Nanobody variants against a betaproteobacterial Rieske protein

The target is a Rieske 2Fe-2S domain-containing protein from Betaproteobacteria.

Target sequence: MPWKKVCSLNDLEKDQIAEFDVQGVLVAVVRGENQPVVIPPMCPHLEEPLCEGVCDGRTLTCHKHLWQWDLETGNPMGLAQKPLKRYDSKVEGDTLFALIDQEILYDYE

Starting nanobody, numbered sequentially along its chain: EVQLVESGGGVVQPGGSLRLSCVASRIPVSKSSMAWYRQTPGNQRDWLATITRGGTLDYADSVKGRFTVSRDNAKNTVYLQMNSLRPEDTALYYCRDLLRQYWGQGTLVTVSS

Predicted structure:
């Protein structure tokens, strides 16, 4: 079972979107108003880094074309037409883990 | 298109040190998450170390404490400082842009007496 350490919760501020490496797999972590969410670092829409976007507690907004997602569910909001894919994650103590079997990639048509 | 060029490889005795360089073009390393890998004949590339765009460092257990990744934004270069080298560190070393999946061409490190 490939649960892997992503970061310490002490490395995250509220609404921060930060990139972390998990043994050569790059992920973004978003700490909103609830538990941190672990996501692929690229926007589902186009090859843009989500870490340049904005989180406002519950909603993640991509900087480039302002697609939005609900962090808790991954559901698209507003203009977004694709869901936000997420890695399963858990917190044990102060440590955030993610279930990373394969790197999640989007298909850009 | 991002281009990555590794250099600094060579022959060194066990216990020695080398510093590898990865010069990037068309992308600033200050805004990039960059990693080092190595490959021995007949094997897949093994991840060694990462420096994220936010400055977070991550290392494989096999090199932790011996290798250090860093970057120099003014020279648009990522470094791998390798200390306490062992014969099993002999490999072709690559740098990689983790976000966009670009690879360099590699630089050879040989550790032998």
């Amino acid at each position: 079972m490939p649960w892997k350490k992503v970061c310490s919760l002490n490395d995250l501020e509220k609404d921060q979107i930060a990139e972390f490496d998990v043994q050569g797999v790059l992920v973004a972590v978003v700490r909103g108003e609830n538990q941190p969410v672990v996501i692929p670092p690229m926007c589902p829409h186009l090859e843009e880094p989500l870490c340049e976007g904005v989180c406002d507690g519950r909603t993640l907004t991509c900087h480039k074309h302002l697609w939005q997602w609900d962090l808790e569910t991954g559901n698209p909001m507003g203009l977004a037409q694709k869901p936000l894919k997420r890695y399963d994650s858990k917190v044990e103590g102060d440590t955030l883990f993610a279930l990373i079997d394969q790197e999640i990639l989007y298909d850009y048509e | 298109e991002v281009q990555l060029v590794e250099s600094g490889g060579g022959v060194v005795q066990p216990g020695g040190s080398l510093r590898l360089s990865c010069v990037a073009s068309r992308i600033p390393v200050s805004k990039s998450s960059m990693a080092w890998y190595r490959q021995t004949p007949g094997n897949q590339r093994d991840w060694l170390a990462t420096i994220t765009r936010g400055g977070t460092l991550d290392y494989a257990d096999s090199v932790k404490g011996r290798f250090t990744v860093s970057r120099d934004n003014a020279k648009n270069t990522v470094y791998l400082q390798m200390n306490s080298l062992r014969p099993e560190d002999t490999a072709l070393y690559y740098c990689r842009d983790l976000l966009r999946q670009y690879w360099g061409q590699g630089t050879l490190v040989t550790v032998s007496s």

All structures and binding outcomes here are computed predictions, with no affinity measurements behind them.

The first candidate carries S33→N in CDR1, T56→L in CDR2, and R96→N and L98→A in CDR3. In the starting binder, S33 rests against target L26, L98 covers target G24 and L26, R96 grazes target G24, and T56 has no lasting contact. Predicted binding after these edits is sharply reduced. The nanobody docks differently: N33 hydrogen-bonds to the backbone of target E19, both N33 and A98 meet target F20, L56 reaches target C7 and S8, and N96 finds no partner. Shortening the leucine may remove an anchor, though four simultaneous edits obscure the cause. The starting design remains the incumbent.

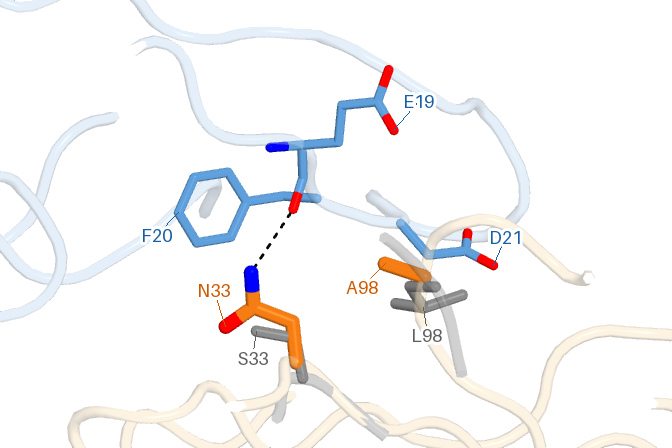
L98→A and S33→N near target E19, F20 and D21, with the old binder overlaid on the new pose, old side chains gray, new ones orange and target residues blue. Dashes in these pictures mark polar contacts in a single prediction; only those that persist from model to model count as bonds in the text.

The next candidate pairs S33→E, beside target L26, with R100→I in CDR3, where the arginine only brushes target M42, E47 and P49. The likely effect is that binding gets much weaker. No reliable complex emerges. A glutamate at binder position 33 could be repelled by nearby target E19 and D21.

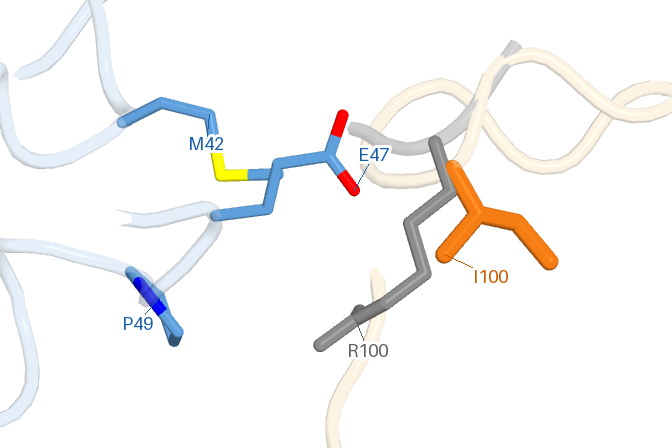
R100→I near target M42, E47 and P49, overlaid on the incumbent's pose.

Another candidate combines T50→S, L98→S, L99→I and R100→N. Binder T50, in CDR2, contacts and hydrogen-bonds to target D21. The two leucines together cover target G24, L26, P41, M42 and P49, while R100 is peripheral. The binder is now predicted to engage the target far less readily. Its placement is uncertain, plausibly because shrinking one leucine and reshaping the other disrupts a shared nonpolar contact.

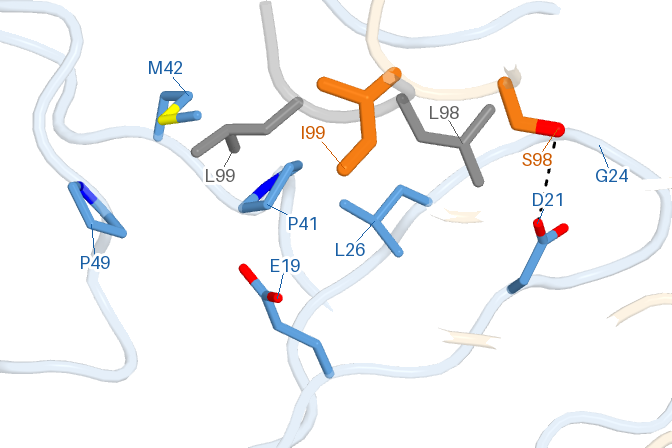
L99→I and L98→S near target G24, L26, P41, M42 and P49.

S33→W and T56→I replace a serine that touches target L26 and a threonine with no steady partner. Modelled binding after this pair is greatly reduced. W33 nonetheless spreads across target E19, F20, D21 and L26 and hydrogen-bonds to E19, while I56 stays unengaged. Binder Y37 gains packing against target G24, but binder R53 loses its packing against target E19 and C51. The bulky indole may gain its contacts by displacing a neighbor.

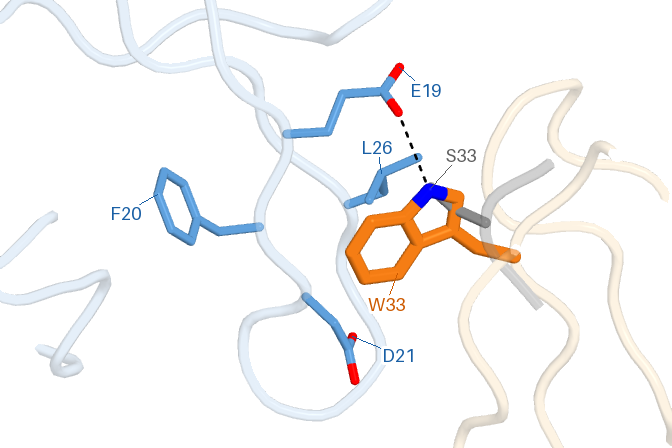
S33→W beside target E19, F20, D21 and L26.

R53→Y and L99→F introduce two aromatic rings. Binder R53, in CDR2, forms salt bridges with target E19 and E52 and lies against E19 and C51. Binder L99 sits among target L26, P41, M42 and P49. The expected effect is much weaker binding. The model settles on no dependable pose. Tyrosine cannot supply the charge that pairs with the glutamates, and phenylalanine may fit the leucine's site poorly.

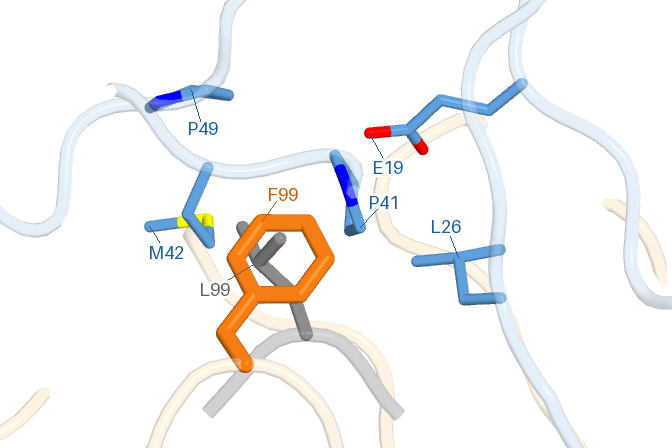
L99→F among target E19, L26, P41, M42 and P49.

D58→P accompanies L99→I. Binder D58, in CDR2, hydrogen-bonds to the backbone of target Q23 but sits near the like-charged target D21, and L99 occupies its nonpolar patch. This binder is predicted to bind far less readily, and cannot be docked with confidence. Proline removes the repulsion but also the polar side chain, and it constrains the backbone. Isoleucine, which branches closer to the backbone than leucine, could be equally responsible.

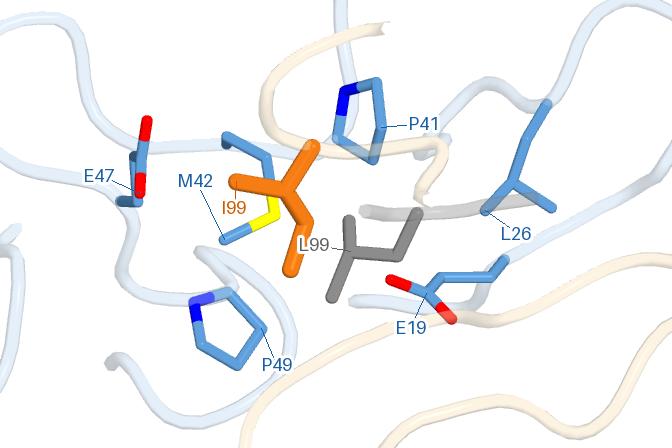
L99→I near target L26, P41, M42 and P49.

R100→Y and Q101→R alter adjacent CDR3 residues. R100 skims target M42, E47 and P49, and Q101 hardly reaches target E103. Predicted binding after these edits is improved. Y100 lies against target M42, while R101 forms a salt bridge with target E103 and contacts target L105. Two marginal positions thus acquire complementary partners, which apparently outweighs binder R53 losing its contacts with target E19. The edits' separate contributions are unknown. This candidate becomes the incumbent.

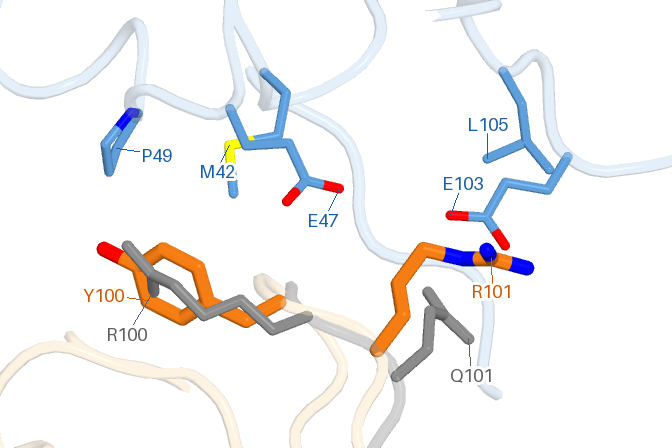
R100→Y and Q101→R with target M42, E47, P49, E103 and L105.

S33→K and R53→Y are tested on this background, where S33 hydrogen-bonds to target E19 and touches L26, and R53 pairs with target E52 and touches C51. The likely effect is that binding gets far weaker. No credible pose results. A lysine near the acidic strand evidently does not make up for the lost arginine, and its length may itself cause crowding.

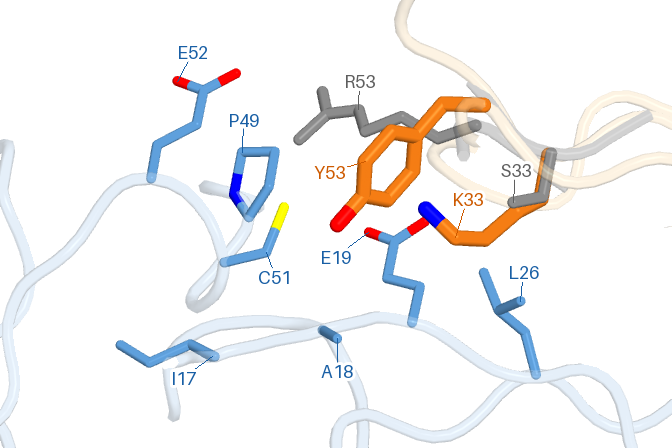
R53→Y and S33→K near target E19, L26, C51 and E52, overlaid on the incumbent's pose.

The following candidate carries S33→A and D58→N. S33 contacts target E19 and L26, while D58 presses against target D21 despite their shared negative charge. The binder is now expected to bind the target more readily. A33 gives up the hydrogen bond but keeps the contact with target L26, and binder R53 regains its salt bridge to target E19. N58 hydrogen-bonds to both the side chain and backbone of target D21. Replacing a repelling carboxylate with a similarly sized amide donor is a plausible explanation, although the alanine may contribute. Both edits enter the incumbent.

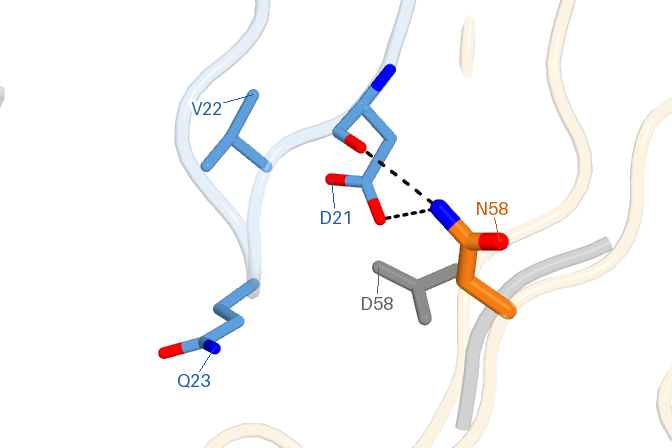
D58→N beside target D21, V22 and Q23.

R53→W and L99→N replace the arginine bridging target E19 and E52 and the leucine contacting target L26, P41, M42 and P49. Computed binding after these edits is sharply reduced. W53 lies against target C51 and E52 but cannot form salt bridges. N99 hydrogen-bonds to target E19 and still touches L26 and M42, yet loses both prolines. Each residue seems mismatched to its site, one lacking charge and the other nonpolar surface.

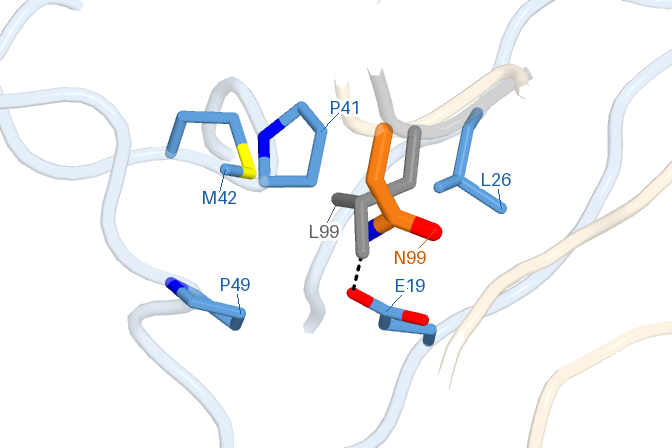
L99→N among target E19, L26, P41, M42 and P49.

L98→E and L99→I change both CDR3 leucines, which flank target L26 and extend to G24 on one side and P41, M42 and P49 on the other. The predicted effect is much weaker binding. E98 brings a negative charge close to target D21, and I99 retains only target L26 and M42. Binder W47, T52 and R53 gain packing against target D21 or E19, but R53 loses its salt bridge to target E52 and N58 loses a hydrogen bond to target D21. Repulsion and poorer nonpolar coverage probably both contribute.

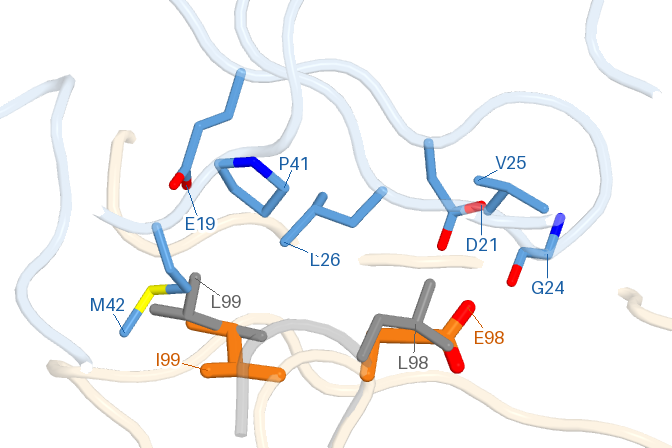
L99→I and L98→E near target D21, G24, L26, P41 and M42.

T52→S and L98→N affect a CDR2 threonine that scarcely meets target D21 and the leucine over target G24 and L26. The binder is now predicted to bind much less readily, with no well-defined pose. Because T52 makes so little contact, the polar replacement for L98 is the likelier cause.

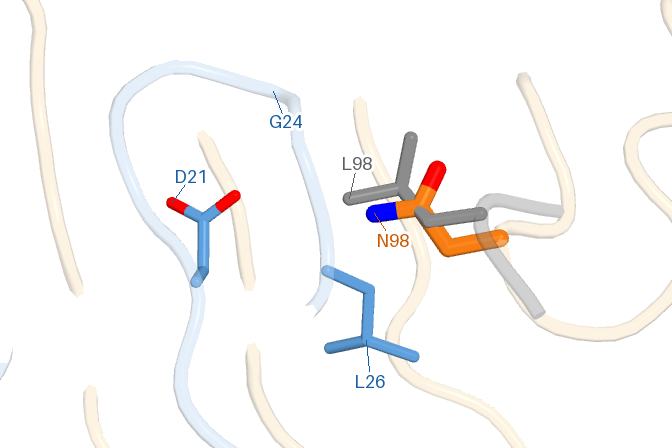
L98→N near target D21, G24 and L26, overlaid on the incumbent's pose.

T50→N and R53→F both fall in CDR2. T50 hydrogen-bonds to target D21, and R53 pairs with target E19 and E52 while touching C51. Expected binding after these edits is greatly reduced. The docking is unreliable. Phenylalanine forfeits both salt bridges, and asparagine may not reproduce the threonine's hydrogen-bond geometry.

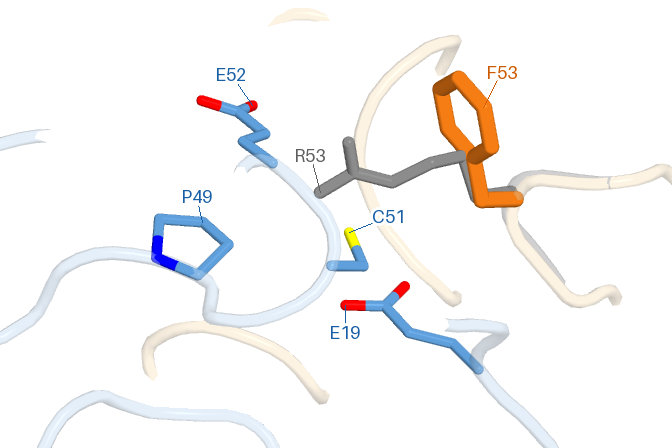
R53→F near target E19, P49, C51 and E52, overlaid on the incumbent's pose.

A33→I enlarges the residue against target L26, and R101→Y replaces the arginine that engages target E103 and L105. The likely effect is that binding gets considerably weaker. I33 still touches target L26, Y101 contacts target M42 and L105, and binder R96 takes over the salt bridge to target E103. However, binder R53 loses target E52, and binder N58 loses its hydrogen bond to the backbone of target D21. These more distant losses suggest that one or both edits shift the fit.

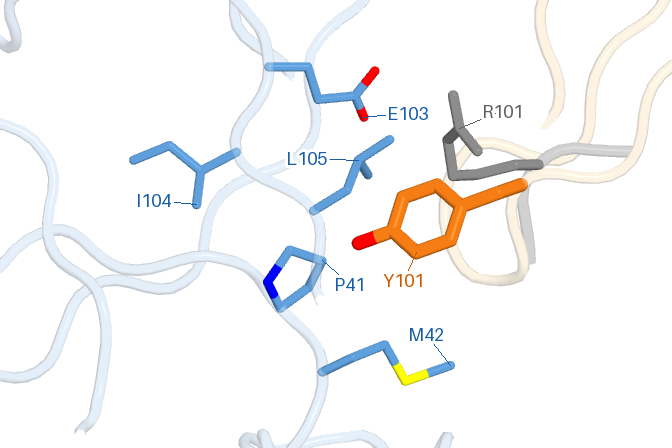
R101→Y near target P41, M42, E103 and L105.

P28→L and K31→R in CDR1 are combined with T52→L and G54→T in CDR2. Of the original residues, only T52 reaches the target, lightly touching D21. The binder is now predicted to bind more readily. L52 rests on target F20 and D21, while the other three new residues make no persistent contact. Binder N58 trades its hydrogen bond to the backbone of target D21 for packing against that residue. The leucine's added nonpolar contact is the most visible explanation, but effects of the other edits on loop shape cannot be excluded. All four pass into the incumbent.

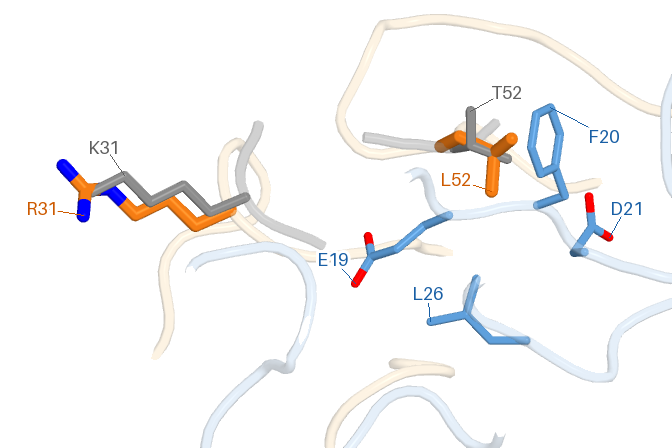
T52→L and K31→R with target E19, F20, D21 and L26.

A33→M, R53→M, Y100→D and R101→N replace residues that contact, respectively, target L26, target E19 and E52, target M42, and target E103 and L105. Modelled binding after these edits is sharply reduced. No trustworthy pose is found. Removing two arginines and adding an aspartate probably works against this acidic surface.

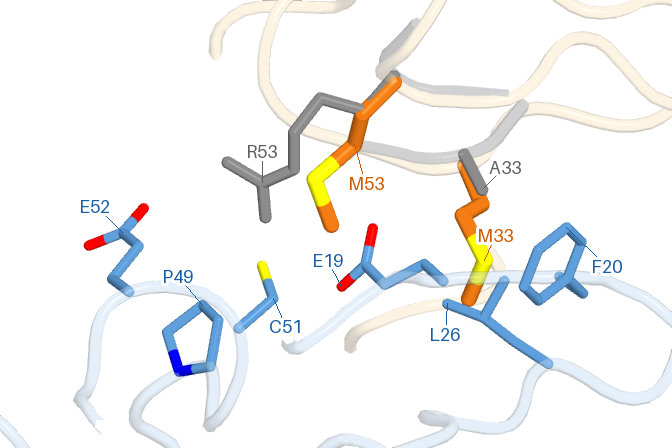
R53→M and A33→M near target E19, F20, L26, C51 and E52, overlaid on the incumbent's pose.

The best design overall carries P28→L, K31→R, S33→A, T52→L, G54→T, D58→N, R100→Y and Q101→R. It is predicted to bind far better than the starting nanobody, and its interface is modelled with confidence.

Final sequence: EVQLVESGGGVVQPGGSLRLSCVASRILVSRSAMAWYRQTPGNQRDWLATILRTGTLNYADSVKGRFTVSRDNAKNTVYLQMNSLRPEDTALYYCRDLLYRYWGQGTLVTVSS

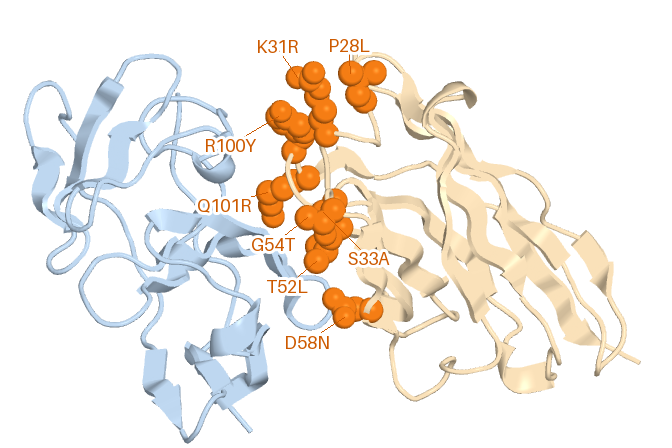
The final complex, with the target pale blue, the binder pale orange and side chains that differ from the start as orange spheres.

The predictions favor a binder that covers the target's nonpolar patch and complements the acidic residues around it. Leucines at binder positions 98 and 99 cover target G24, L26, P41, M42 and P49, with Y100 adding contact to M42. Arginine at binder position 53 pairs with target E19 and E52, and arginine at 101 pairs with target E103. Target D21 is best met by neutral hydrogen-bond donors, binder T50 and N58, with binder L52 packing alongside onto target F20. Binder position 33 suits a small side chain against target L26. Framework residues Y37 and W47 hold the target's Q23–G24 loop, although neither is varied here.

The predictions disfavor acidic side chains near target D21, larger residues at binder position 33, loss of the positive charge at 53, and replacement of either CDR3 leucine, even L99 by isoleucine. Because every candidate carries several edits, these preferences are inferred from recurring patterns. All the predicted gains keep those leucines and R53 while changing positions that are marginally engaged or imperfectly matched.